The site on this target, a bacterial group 2 Ig-like protein from Prevotellaceae, poses a problem of mixed chemistry. Its strands and loops present nonpolar side chains, exposed backbone and charged residues close together, so a binder must cover a greasy surface while accommodating polar neighbours. Here the binder is a 64-residue helical minibinder. Every structure and binding outcome below comes from computation, and none from measurement.

Target sequence: MKTKVFFKSTAVAVCCLTSFAFASCSKNDDTPPISHLTFDKNKVELAEGNKVTVKVGGGVEPYKVTTGDAKIATATVEKNVITITGVKKGGTVINVSDKNKKSGIVTVVVKDAASALTFDKPTVTLAINKTEQVTVKGGTGPYMAVVQTPTVASAEVKGNVITVKGLKTGATTITVNDKNKNVGTIAVTIK

Starting binder sequence: SEEEDELIARIKKYYREQMERLRQRMMESGDYSDEEMRRMQRKYNAANRRLYEFKELVERRRAQ

Modelled complex:
Amino acid sequence: MKTKVFFKSTAVAVCCLTSFAFASCSKNDDTPPISHLTFDKNKVELAEGNKVTVKVGGGVEPYKVTTGDAKIATATVEKNVITITGVKKGGTVINVSDKNKKSGIVTVVVKDAASALTFDKPTVTLAINKTEQVTVKGGTGPYMAVVQTPTVASAEVKGNVITVKGLKTGATTITVNDKNKNVGTIAVTIK
Amino acid sequence: SEEEDELIARIKKYYREQMERLRQRMMESGDYSDEEMRRMQRKYNAANRRLYEFKELVERRRAQ
């Protein structure tokens, strides 16, 4: 939680100096070295049908996992690696515990199934300084286009139309994704 | 050198973090006008190009 621009006034800053130091001291005395399970990701997002992994630490194997709602997401664990599977759009948590019942959670958001974006021209060839327009089919805007080799070609998105410009002889790809992380690629050759 | 490698990594990280922040803003909010979206996209593309050119420069220097 970020203290709001709470520090707009100098009076607040002076107050924090004294209280801040002592709050730290008190908490330090009572905090054990390893008091919680740790995760490389404490929040994950994935599409229906997809899997992600989360590593857990700060505890003693074996780990156990339970899902808050198996209709939304399921989870398994092998050693210190938790595999989370998205089932249905929604939100839930994965409860994790170790041999000594130390616990933690991973927050899970499942989105609609990802689908590949398609294009009216998935492959384009154009000359240096010329442009081609490629229309995205499917998905839900906004769209974003990233050129793998940006010295060879450039791309600009307006709505669902991508304008490709040739910059230098060569070949590259343009990766396009939408709001829901659906992805497609355009193959580009500049002659 | 190890100091040079650390500097190179820091520069790459700076551009990647800038690009990731822009990507998140463009994709996670529907509140932006078309003009604002194009401006963010142009900033993202400029960072992507600068990162690519920086990587090319590093490779060329090390091939000498």

The starting design is the first incumbent, the best design so far, on which each round builds. Its first helix rests Arg23, Met26 and Met27 on the target's Met144. Its second helix runs from target Pro142 to Pro150 and hydrogen bonds to strand backbone through Gln41, Asn45 and Asn48.

In round 1, the variant with Met37Ile, Arg38Gln, Tyr44Trp and Arg49Gln is predicted to bind far more weakly than the incumbent. In the incumbent, Tyr44 covers target Met144 and Val146, while Met37 and Arg49 rest on Pro142 and Pro150. The variant has no reliable placement, so its contacts cannot single out a cause.

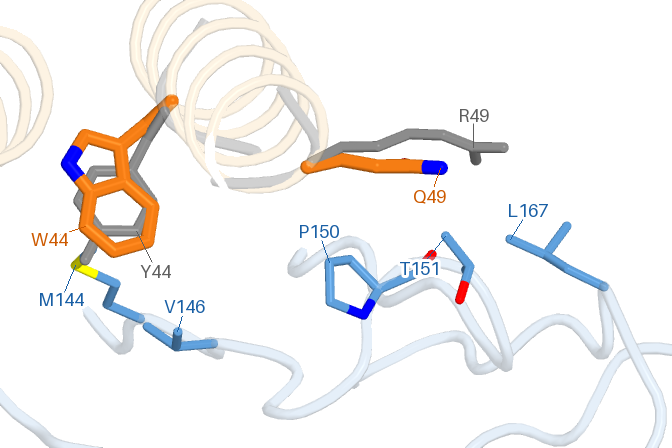
Tyr44Trp and Arg49Gln overlaid on the earlier pose near Met144, Val146 and Pro150, with old side chains gray, new ones orange and target residues blue. Dashes in these pictures mark polar contacts in a single prediction; the text goes by what most predictions agree on, which may be fewer bonds.

In round 2, Arg42Tyr, Tyr44Trp, Arg49Lys and Glu53Gln give a large decrease in predicted binding. Arg42 and Glu53 only graze the target, and the variant's position is again uncertain. Tryptophan may be too bulky over target Met144 and Val146, but neither round tests it alone.

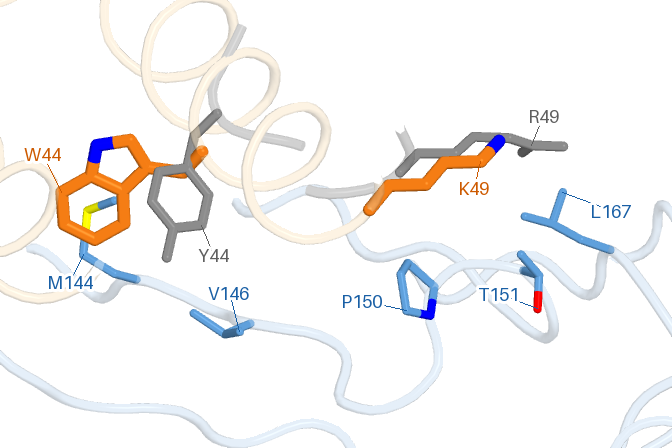
Tyr44Trp and Arg49Lys near target Met144, Val146 and Pro150.

In round 3, the set Gln41Pro, Arg42Ala, Tyr44Gly and Tyr52His is predicted to underperform the incumbent badly. No dependable complex emerges. Proline cannot reproduce the hydrogen bond from Gln41 to the backbone of target Val157, glycine removes the ring at 44, and both tend to destabilize helices.

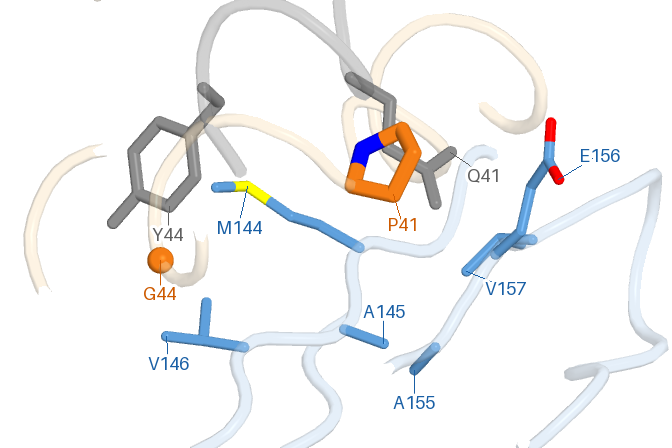
Gln41Pro and Tyr44Gly overlaid on the earlier pose near target Met144, Val146 and Val157.

In round 4, with Asn45Asp, modelled engagement of the target wanes sharply. Asn45 hydrogen bonds to the backbone of target Ala155, whereas the variant finds no settled position. Aspartate is similar in size but charged and unable to donate a hydrogen bond, which suggests that this spot needs a neutral donor.

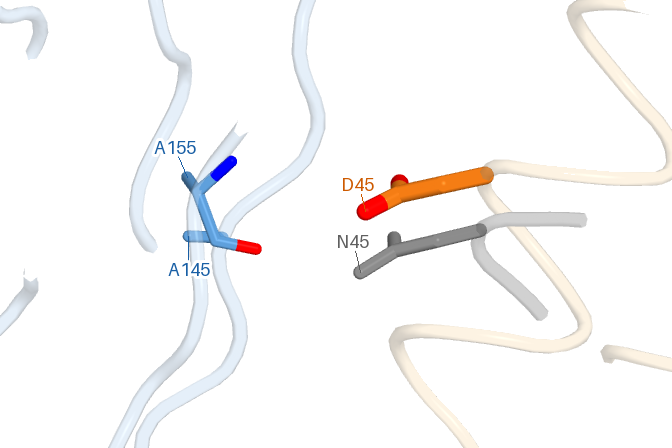
Asn45Asp overlaid on the earlier pose near target Ala145 and Ala155.

In round 5, a binder carrying Met27Tyr and Gln41Lys is expected to bind much less readily. Met27 fits against target Pro142, Tyr143 and Met144, and Gln41 against Glu156 and Val157. A rigid ring or a charge beside the strand could each be disruptive, but the variant is too poorly located to tell.

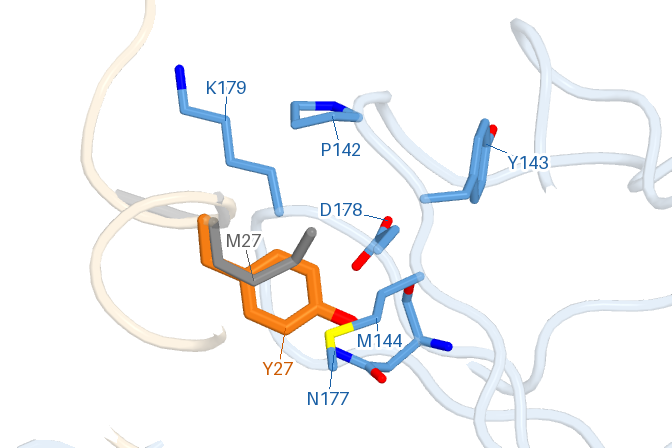
Met27Tyr overlaid on the earlier pose near target Pro142, Tyr143 and Met144.

In round 6, the variant with Arg23Thr, Tyr44Ala, Arg49Gln and Glu53Asp is predicted to bind far more weakly. Its placement is unresolved. The shorter side chains at 23 and 44 plausibly leave target Met144 and Val146 less well covered.

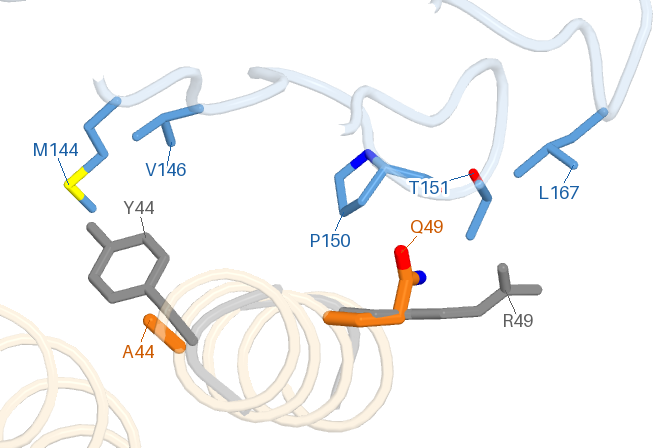
Arg49Gln and Tyr44Ala overlaid on the earlier pose near target Met144, Val146 and Pro150.

In round 7, Lys13Arg, Arg16Asn, Asn48Ala and Glu53Leu cause a steep drop in computed binding. No trustworthy pose results. Of the replaced residues, only Asn48 makes a substantial contact, a hydrogen bond to the backbone of target Val147. Alanine's side chain cannot supply it, making this the likeliest, though unproven, cause.

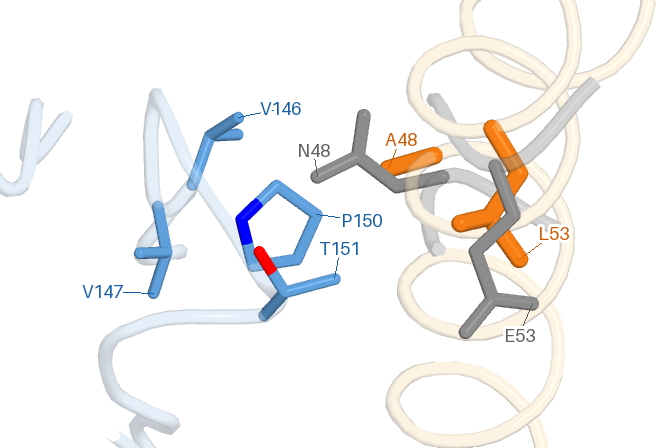
Asn48Ala and Glu53Leu near target Val147, Pro150 and Thr151.

In round 8, Arg49Leu is predicted to outperform the incumbent. Both side chains lie against Pro150, in a target loop. Leucine probably suits the nonpolar proline ring better, covering it without bringing a charge or a long flexible chain. The change is carried forward.

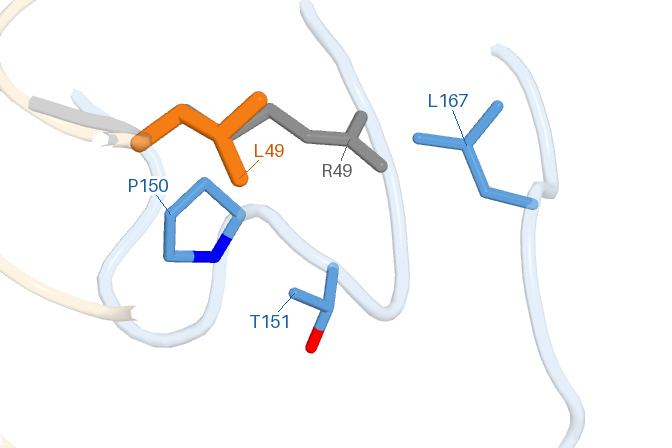
Arg49Leu near target Pro150, Thr151 and Leu167.

In round 9, with Met37Tyr, Arg38Phe, Tyr44Phe and Tyr52His, modelled engagement intensifies. Where Met37 now only brushes target Pro142, Tyr37 presses against it and hydrogen bonds to the backbone of Tyr143. Phe38 rests on target Glu156 and removes the positive charge that Arg38 holds near Lys158. Phe44 still covers Met144 and Val146, without the hydroxyl. His52 keeps tyrosine's contacts with target Thr149, Pro150 and Thr151 and adds a hydrogen bond to Thr151. The binder's Asn48 also reaches Pro150. Credit cannot be divided among the changes, and all four enter the incumbent.

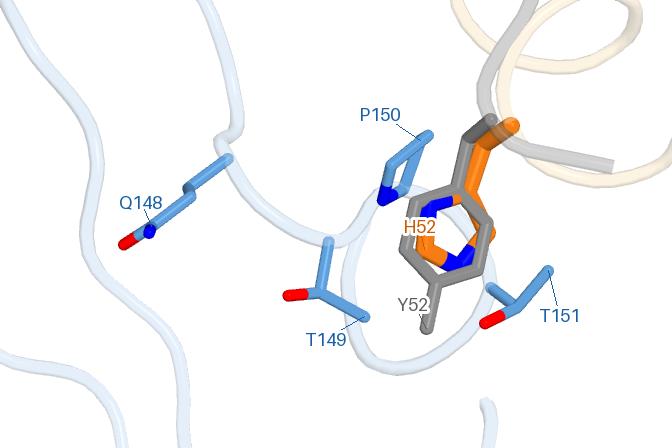
Tyr52His near target Thr149, Pro150 and Thr151.

In round 10, a binder carrying Ala9Phe is expected to bind about as before. Neither residue at this first-helix position makes lasting contact with the target, and the loss of Asn48's contact with Pro150 has no evident cost. The incumbent stays.

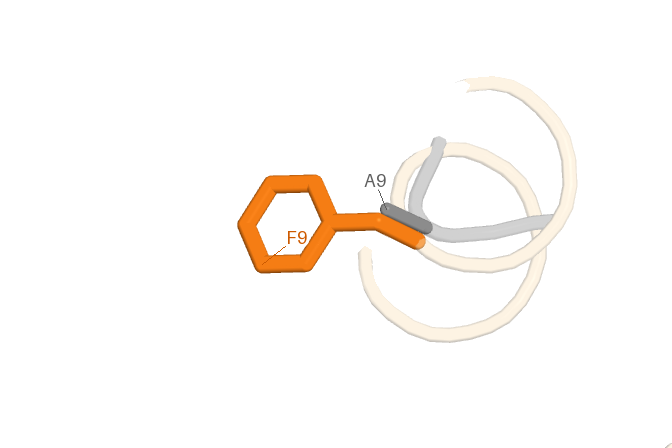
Ala9Phe, with no target residue close enough to be drawn.

In round 11, the variant with Tyr37Met and Phe38Glu is predicted to bind more tightly. Met37 keeps the contact with target Pro142 but gives up the hydrogen bond to Tyr143. Glu38 lies against target Lys158 rather than Glu156, where a negative charge is plausibly welcome, though it is not tested alone. Other contacts shift as well. The binder's Met27 trades Pro142 and Tyr143 for Asn177, its Gly30 backbone hydrogen bonds to Lys179, and its Gln41 leaves Glu156 and bonds to the backbone of Ala145. This variant becomes the incumbent.

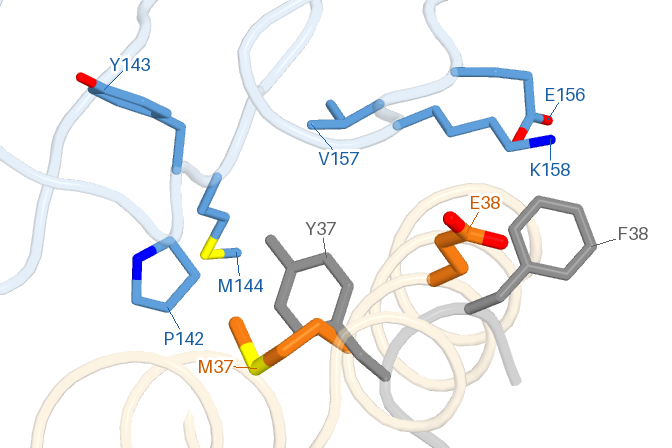
Tyr37Met and Phe38Glu near target Pro142, Tyr143, Glu156 and Lys158.

In round 12, His52Asn gives a large decrease in predicted binding. Both residues touch target Pro150, so the contacts do not explain the result. A flat ring, which histidine and tyrosine share, may cover proline better than a small amide.

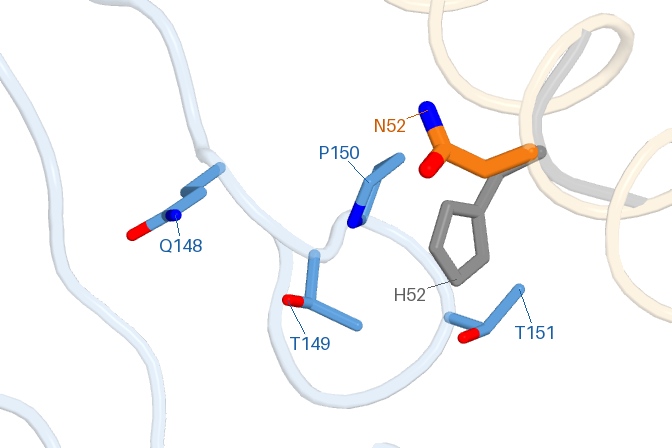
His52Asn near target Thr149, Pro150 and Thr151.

In round 13, the pair Asp31Met and Glu56Tyr is predicted to fall far short of the incumbent. Asp31, in the binder's loop, forms a salt bridge with target Lys179. Glu56 forms another with Lys168 and hydrogen bonds to Thr151. Neither replacement holds a steady contact, and the binder's Met27 loses Asn177, Asp178 and Lys179. The acids appear to anchor opposite ends of the interface, although their separate contributions are unknown.

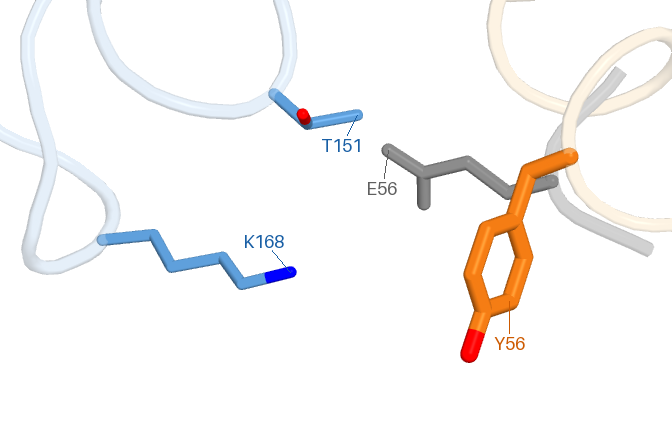
Glu56Tyr near target Thr151 and Lys168.

In round 14, with Arg23Leu, Met37Tyr, Arg42Lys and Asn48Lys, modelled engagement falls away steeply. The variant cannot be placed reliably. Tyr37 belongs to an earlier incumbent, so suspicion falls more on losing Arg23 at target Met144, or Asn48 at Pro150 and the Val147 backbone.

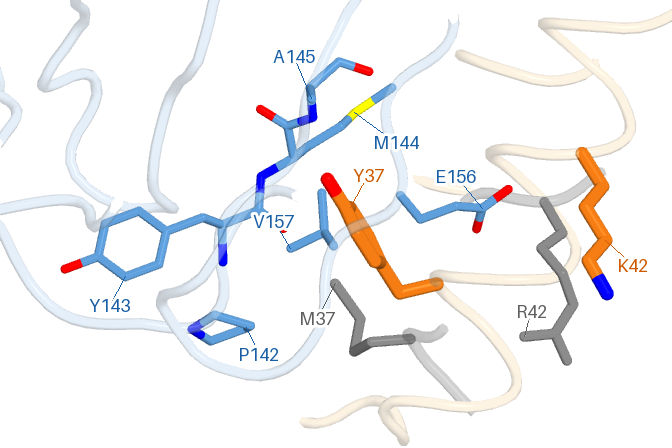
Met37Tyr and Arg42Lys overlaid on the earlier pose near target Pro142, Tyr143 and Glu156.

In round 15, a binder carrying Arg23Trp is expected to bind much less readily. Tryptophan keeps arginine's contact with target Met144 and adds Val146 and Asn177. However, the binder's Met27 moves from Asp178 and Lys179 to Lys181, and Gly30 loses its hydrogen bond to Lys179. The bulky ring seems to gain local contact by displacing the neighbouring part of the binder.

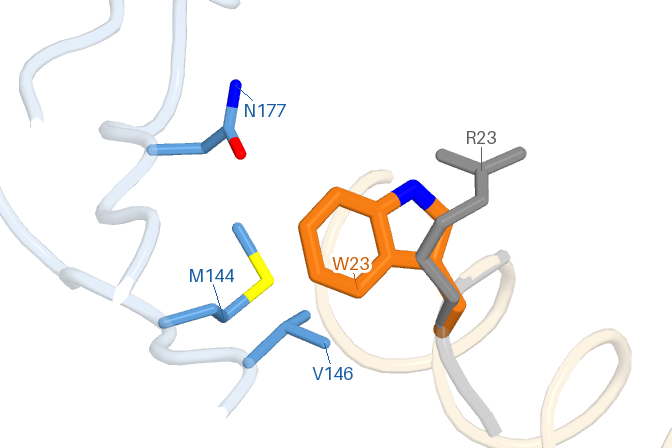
Arg23Trp near target Met144, Val146 and Asn177.

In round 16, the variant with Lys13Arg, Arg23Lys, Glu38Arg and Glu53Leu is predicted to bind more weakly. Position 13 remains off the interface, Lys23 still meets target Met144, and position 53 still only grazes Thr151. Arg38, however, restores a positive charge beside target Lys158, and the binder's Met27 loses Lys179. Repulsion is a reasonable explanation, though this round does not isolate it.

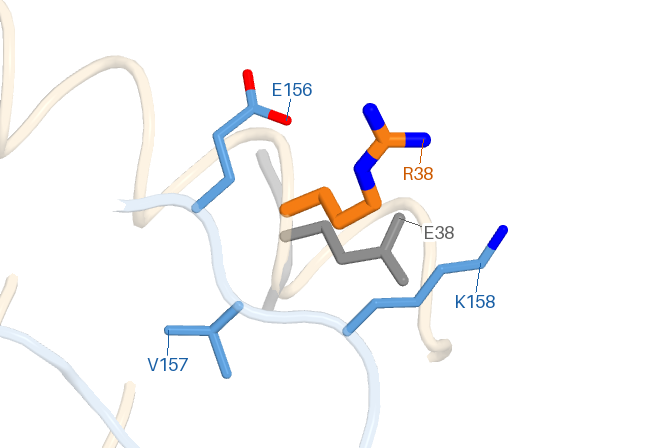
Glu38Arg near target Glu156, Val157 and Lys158.

The best design overall is that of round 11, which differs from the start by Arg38Glu, Tyr44Phe, Arg49Leu and Tyr52His. It is predicted to bind far better than the start, and its interface is modelled with confidence.

Final binder sequence: SEEEDELIARIKKYYREQMERLRQRMMESGDYSDEEMERMQRKFNAANLRLHEFKELVERRRAQ

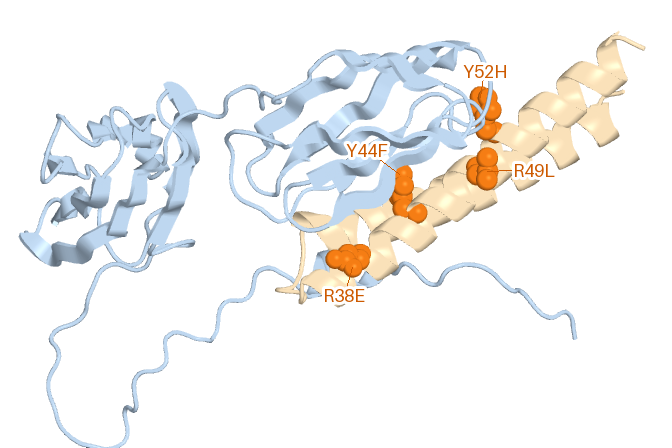
The whole final complex, with the target pale blue, the binder pale orange and side chains that differ from the start as orange spheres.

For this target, the predictions favor a closely fitted, largely nonpolar core. Binder Arg23, Met26, Met27 and Phe44 surround target Met144, Met37 covers Pro142, and leucine at 49 and a ring at 52 cover Pro150. They favor neutral amides at 41, 45 and 48 to hydrogen bond with the backbone of target Ala145, Ala155 and Val147, and acids at 31, 38 and 56 to face target Lys179, Lys158 and Lys168. Single changes argue most directly against tryptophan at 23, aspartate at 45 and asparagine at 52. Grouped changes suggest, less firmly, avoiding a positive charge at 38, very large or very small residues at 44, and the loss of the amides at 41 and 48 or the acids at 31 and 56.